# Substitutions in a minibinder against ribosome-binding factor A

The target is ribosome-binding factor A from Bacteroidota.

Target sequence: MESTRQSKISRLLQKDLSEIFQMESRNLFQGKMISVTRVRISPDLGLAKVYLSIFPSDQAESVLKEVKIQTKNLRRLLGNRVGKQLRVVPALSFYVDDSLDYIANIDSLLDK

Starting binder sequence: PPSGEFDREISIRWLREILSFAREARDPADRQVLKRALRAEMEDYRDFGGDLGDKEIERLFREIEEALQ

Here is the predicted structure of the unmutated complex.
């Protein structure tokens, strides 16, 4: 179970990495849609495990390979966004999210 | 935009792409990927969207939900 600080940092990283993938989709990832569905940060804040959902689904493994090749570039881009908020930018590792049991309902998510 | 702020224009462009794919996708695996993409955008909007109540973004969420049912 993550602490409150870990949870807040994980949500921040998820949002910032999502925007990086959205901005870089055409230039680095041939227009594939890469969504960050979860980030789990280590207790010492040194490593972030980043879970990705990739469209089209039959290209997930090739896109993941390219994401891994781009890890240093992605970490650099992340550092430009979070460098004032985090003393040390975490190392990144990437995984495909293949979970099957998710449907969001916007009214429930935003209720209140 | 600075870290911790929601980029509305990028989000709307991305949601429109999701909606376009959701209306055409028939493969269950592709539809599942699009559901995860929608949830990720909803969570970012909830957590970083400021005052909320953005009519265009929330309309896009509902249209994507409908297309993926």
């Amino acid at each position: 179970m993550e602490s409150t600080r870990q949870s807040k940092i994980s949500r921040l990283l998820q949002k910032d990495l999502s925007e990086i993938f959205q901005m870089e989709s055409r230039n680095l990832f041939q227009g594939k849609m890469i969504s960050v569905t979860r980030v789990r940060i280590s207790p010492d804040l040194g490593l972030a495990k980043v879970y990705l959902s990739i469209f089209p689904s039959d290209q997930a493994e090739s896109v993941l390979k390219e994401v891994k090749i781009q890890t240093k570039n992605l970490r650099r881009l992340l550092g430009n966004r979070v460098g004032k908020q985090l003393r040390v930018v975490p190392a990144l590792s990437f995984y495909v999210d293949d979970s099957l049991d998710y449907i969001a309902n916007i009214d429930s998510l935003l209720d209140k | 935009p600075p870290s911790g702020e929601f980029d509305r224009e990028i989000s709307i462009r991305w949601l429109r792409e999701i909606l376009s794919f959701a209306r055409e996708a028939r493969d269950p695996a592709d539809r599942q990927v699009l559901k995860r993409a929608l949830r990720a955008e909803m969570e970012d909007y909830r957590d970083f969207g400021g005052d909320l109540g953005d009519k265009e973004i929330e309309r896009l969420f509902r249209e994507i939900e409908e297309a993926l049912q």

All structures and outcomes described here are computed predictions, and none has been measured in an experiment.

## Leu52→His

Predicted affinity is essentially unchanged by Leu52→His, in a binder loop. The leucine only grazes target Leu110, and the histidine only grazes target Lys112, so there seems to be little at stake here. The starting design remains the incumbent, the best design so far.

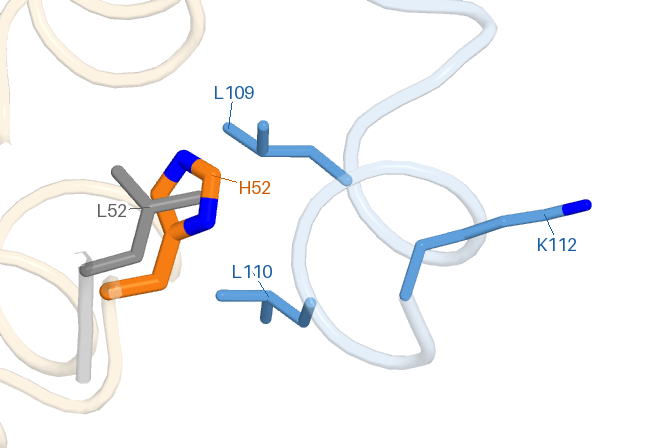
Leu52→His, with the old side chain in gray, the new one in orange, and target Leu109, Leu110 and Lys112 in blue. In every panel, a dashed line is a polar contact in that particular model; the text follows the consensus of the predictions, so the two can differ.

## Arg62→Phe

Arg62→Phe, in helix 3, leaves predicted affinity about level and is not kept. The arginine lies against target Ile106 and forms a salt bridge with target Asp107, whereas the phenylalanine finds no lasting partner. That salt bridge apparently contributes little.

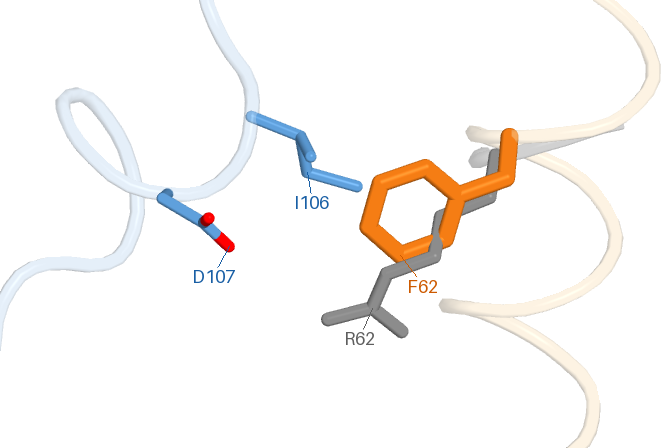
Arg62→Phe with target Ile106 and Asp107.

## Glu43→Asp

With Glu43→Asp in helix 2, predicted affinity hardly moves. The glutamate hydrogen-bonds to target Gln14 and, through its backbone, to target Arg11. The shorter aspartate loses these bonds and just brushes target Leu109. New packing elsewhere, including binder Leu68 against target Ile103, may compensate. Glu43 stays.

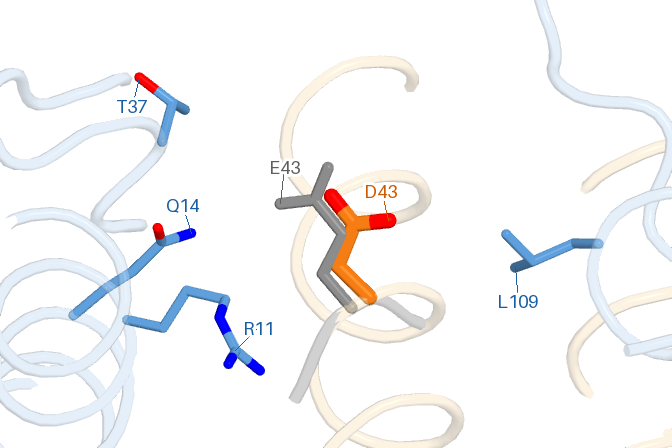
Glu43→Asp with target Arg11, Gln14, Thr37 and Leu109.

## Phe21→Pro

Phe21→Pro decreases predicted affinity sharply. In the incumbent, the ring extends from helix 1 onto target Met33 and Phe55, but the variant cannot be placed reliably on the target. Proline removes the aromatic surface and lacks the amide hydrogen a helix needs, so lost packing, a distorted helix or both could be responsible.

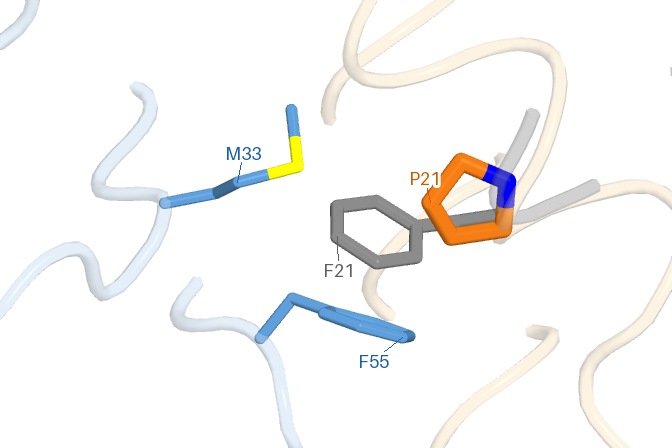
Phe21→Pro superimposed on the incumbent's pose, with target Met33 and Phe55.

## Phe48→Val

A large decrease in predicted affinity follows Phe48→Val in helix 2. The phenylalanine rests against target Arg11 and Lys15, whose long aliphatic stems can offer a ring good packing. Valine makes no persistent contact, probably because it is too short. The backbone hydrogen bonds from binder Glu43 and Glu5 to those same residues also disappear.

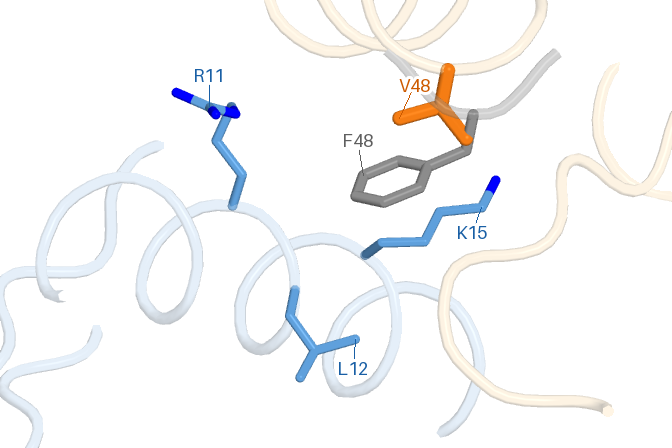
Phe48→Val with target Arg11, Leu12 and Lys15.

## Glu17→Ala

Glu17→Ala, in helix 1, greatly decreases predicted affinity. The glutamate has no stable contact with the target, and the alanine only skims target Met33. Elsewhere, binder Glu43 loses its hydrogen bond to target Gln14, while binder Asp44 gains a salt bridge to target Lys15. These contacts do not explain so large an effect.

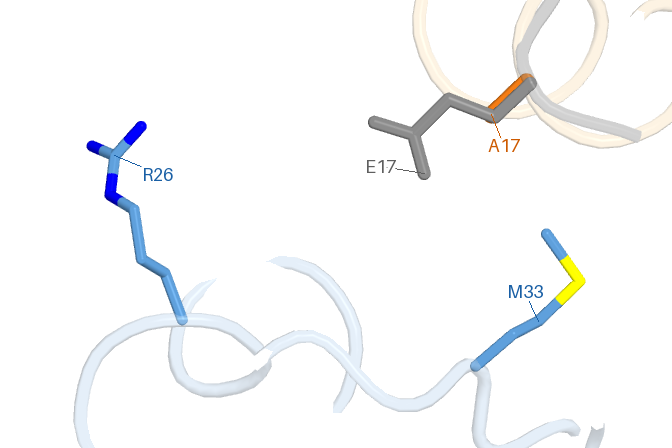
Glu17→Ala with target Arg26 and Met33.

## Val33→Arg

Predicted affinity decreases steeply with Val33→Arg. The valine, in helix 2, nestles against target Ile54, Phe55 and Ser57, and with arginine there is no dependable model of the complex. The likely reason is that this close-fitting, largely nonpolar site accommodates a charged side chain poorly, especially a long one.

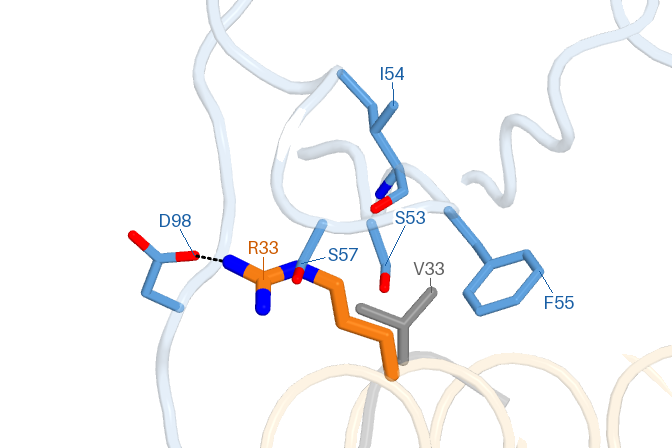
Val33→Arg with target Ser53, Ile54, Phe55, Ser57 and Asp98.

## Glu5→Lys

Glu5→Lys reverses a charge in the binder's N-terminal loop with no clear effect on predicted affinity. Either residue hydrogen-bonds to target Lys15 through its own backbone, which may be why the side chain matters so little. The incumbent stands.

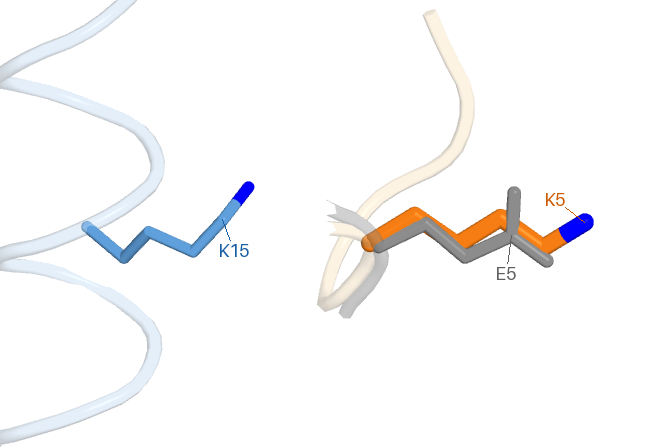
Glu5→Lys with target Lys15.

## Glu41→Gln

Glu41→Gln, in helix 2, increases predicted affinity, and this variant becomes the incumbent. The glutamate hydrogen-bonds to target Gln22, which the glutamine only just reaches in this model, so the contacts do not account for the gain. One possibility is that a neutral amide costs less to withdraw from water than a carboxylate.

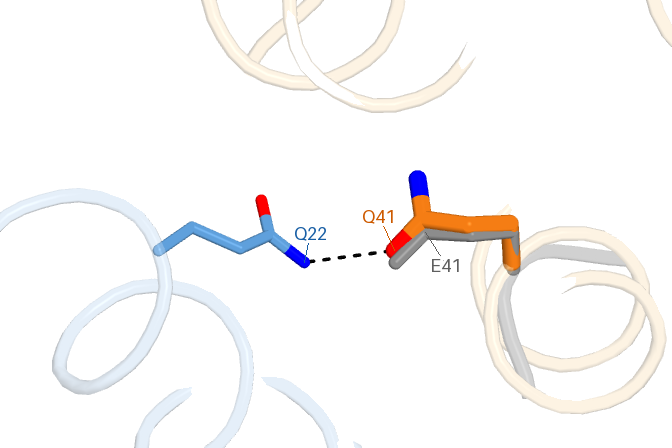
Glu41→Gln with target Gln22.

## Asp7→Ala

On the Gln41 background, Asp7→Ala decreases predicted affinity. This loop aspartate sits near the like charge of target Glu19, but its backbone also hydrogen-bonds to that residue. With alanine, the bond goes along with the repulsion, and binder Ile10 and Trp14 lose their packing against target Met23 and Ser25, respectively. The aspartate may help position the loop leading into helix 1, and it stays.

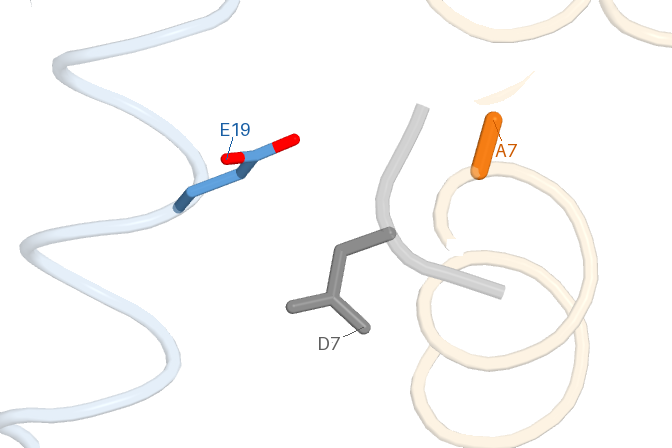
Asp7→Ala with target Glu19.

## Ile10→Leu

Predicted affinity increases with Ile10→Leu in helix 1. The isoleucine contacts target Gln22 and Met23, and the leucine keeps that packing while extending it to target Glu19. Branching farther from the backbone probably fits this surface better, and leucine also tends to favor a helix. The new incumbent carries Leu10 and Gln41.

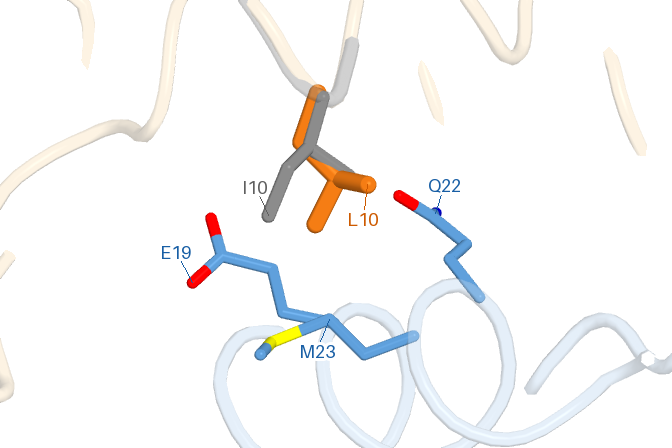
Ile10→Leu with target Glu19, Gln22 and Met23.

## Gly4→Asn

Gly4→Asn, in the N-terminal loop, makes no appreciable difference to predicted affinity. Glycine has only glancing contacts, whereas asparagine hydrogen-bonds to target Gln85. However, binder Ser3 loses its backbone bond to that glutamine, its bond to target Asp16 and its packing against target Val82. The trade looks roughly even, and Gly4 is retained.

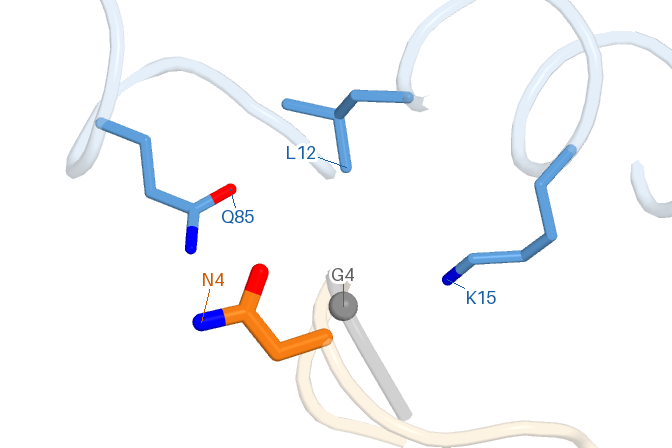
Gly4→Asn with target Leu12, Lys15 and Gln85.

## Val33→Asp

Val33→Asp brings a severe decrease in predicted affinity. Where valine sits against target Ile54, Phe55 and Ser57, aspartate leaves the binder's whole placement uncertain. Since aspartate is close to valine in size and opposite to arginine in charge, the two substitutions together suggest that this site disfavors charge of either sign.

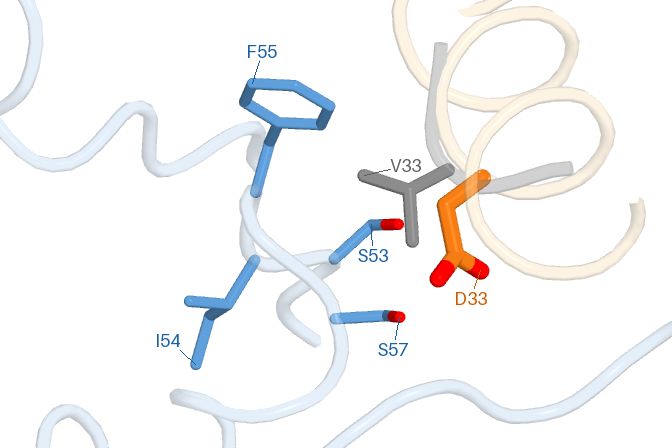
Val33→Asp overlaid on the incumbent's pose, with target Ser53, Ile54, Phe55 and Ser57.

## Arg46→Tyr

Predicted affinity holds steady with Arg46→Tyr in helix 2. The arginine lies along target Leu109 and Leu110 but brings its positive charge near target Arg11. The tyrosine leans on target Lys112 instead. Relief of the repulsion may be offset by the rearranged packing, and the substitution is not carried forward.

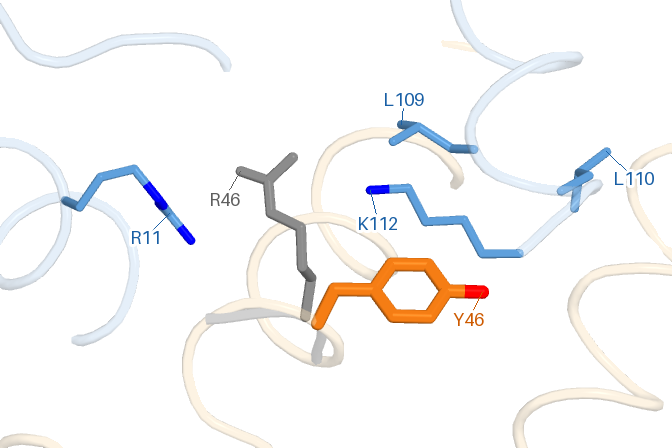
Arg46→Tyr with target Arg11, Leu109, Leu110 and Lys112.

## Ala29→Asn

The Ala29→Asn variant roughly matches the incumbent in predicted affinity and does not replace it. Both side chains at this helix 2 position make only marginal contact with target Ser57, as one might expect at a tolerant edge of the interface.

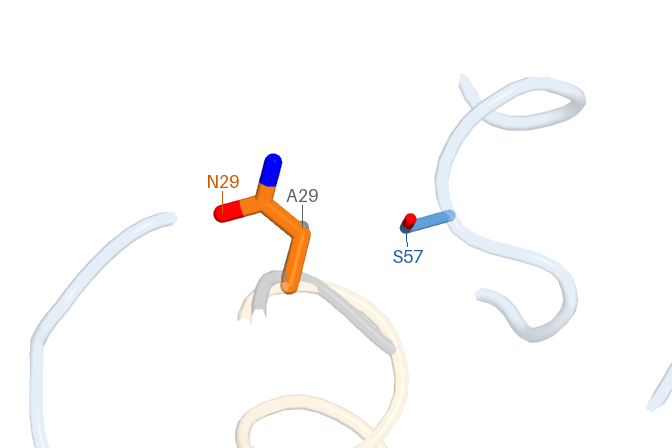
Ala29→Asn with target Ser57.

## Glu65→Leu

After Glu65→Leu in helix 3, predicted affinity is much the same. The glutamate contacts target Ile103 and Ile106 and hydrogen-bonds to the backbone of the latter. Leucine keeps only the packing against Ile106, where a nonpolar partner may make up for the lost bond. Glu65 remains.

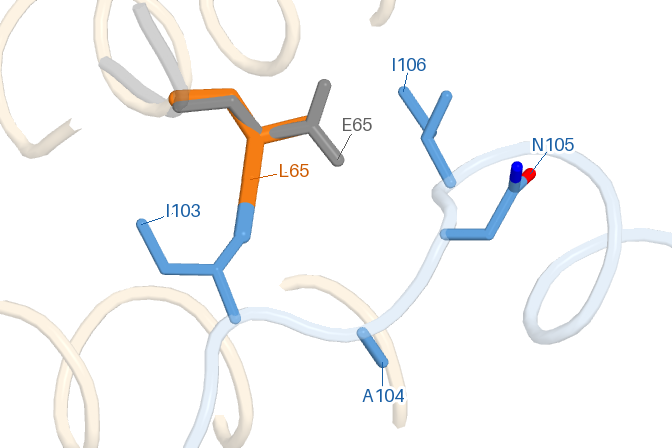
Glu65→Leu with target Ile103, Ala104, Asn105 and Ile106.

## Leu34→His

Leu34→His, in helix 2, strongly decreases predicted affinity. The leucine presses against target Phe55, but the histidine holds no consistent contact, and the binder shifts on the target. Binder Ser3 and Asp7 also lose their backbone hydrogen bonds to target Gln85 and Glu19. A polar ring seems a poor replacement for nonpolar packing that helps seat the binder.

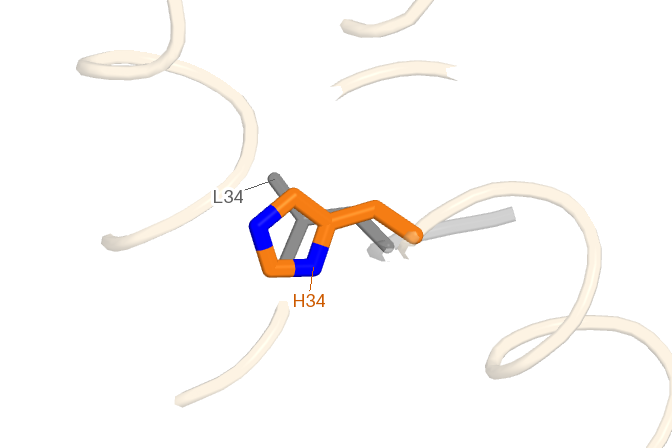
Leu34→His, with the incumbent superimposed on the variant's pose and no target residue near enough to draw.

## What the target wants from a binder

The best design overall combines Glu41→Gln and Ile10→Leu. Its predicted affinity is far higher than that of the starting design, and its interface is modelled with confidence.

Best binder sequence: PPSGEFDRELSIRWLREILSFAREARDPADRQVLKRALRAQMEDYRDFGGDLGDKEIERLFREIEEALQ

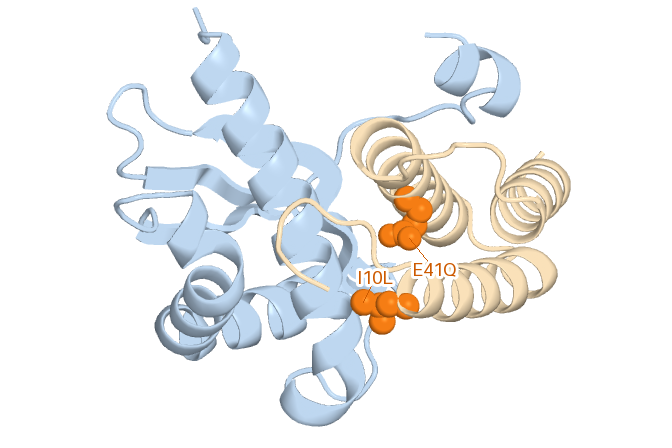
The whole final complex, with the target in pale blue, the binder in pale orange, and the Leu10 and Gln41 side chains as orange spheres.

The predictions favor nonpolar side chains over target Met33, Ile54 and Phe55. The binder covers this patch with aromatic Phe21, compact Val33 and aliphatic Leu34, supported by the untested Trp14 and Ile18. Against target Arg11 and Lys15, a large ring is preferred to valine at binder position 48. Around target Gln22, the preference is for leucine at binder position 10 and neutral glutamine at 41, which does hydrogen-bond to Gln22 in the final model.

Polar contacts complete the modelled interface. Binder Arg36 hydrogen-bonds to target Ser53 and the backbone of target Asp97 to Ser99, while binder Asp44 and Asp47 form salt bridges with target Arg11, although no variant tests these positions. Binder positions 4, 5, 29, 43, 46, 52, 62 and 65 accept the substitutions tried, without clear benefit.

The predictions argue against charge at binder position 33, proline at 21, histidine at 34 and valine at 48. They also disfavor trimming binder Asp7 or Glu17 to alanine, even though the first sits beside a like charge and the second has no lasting contact with the target.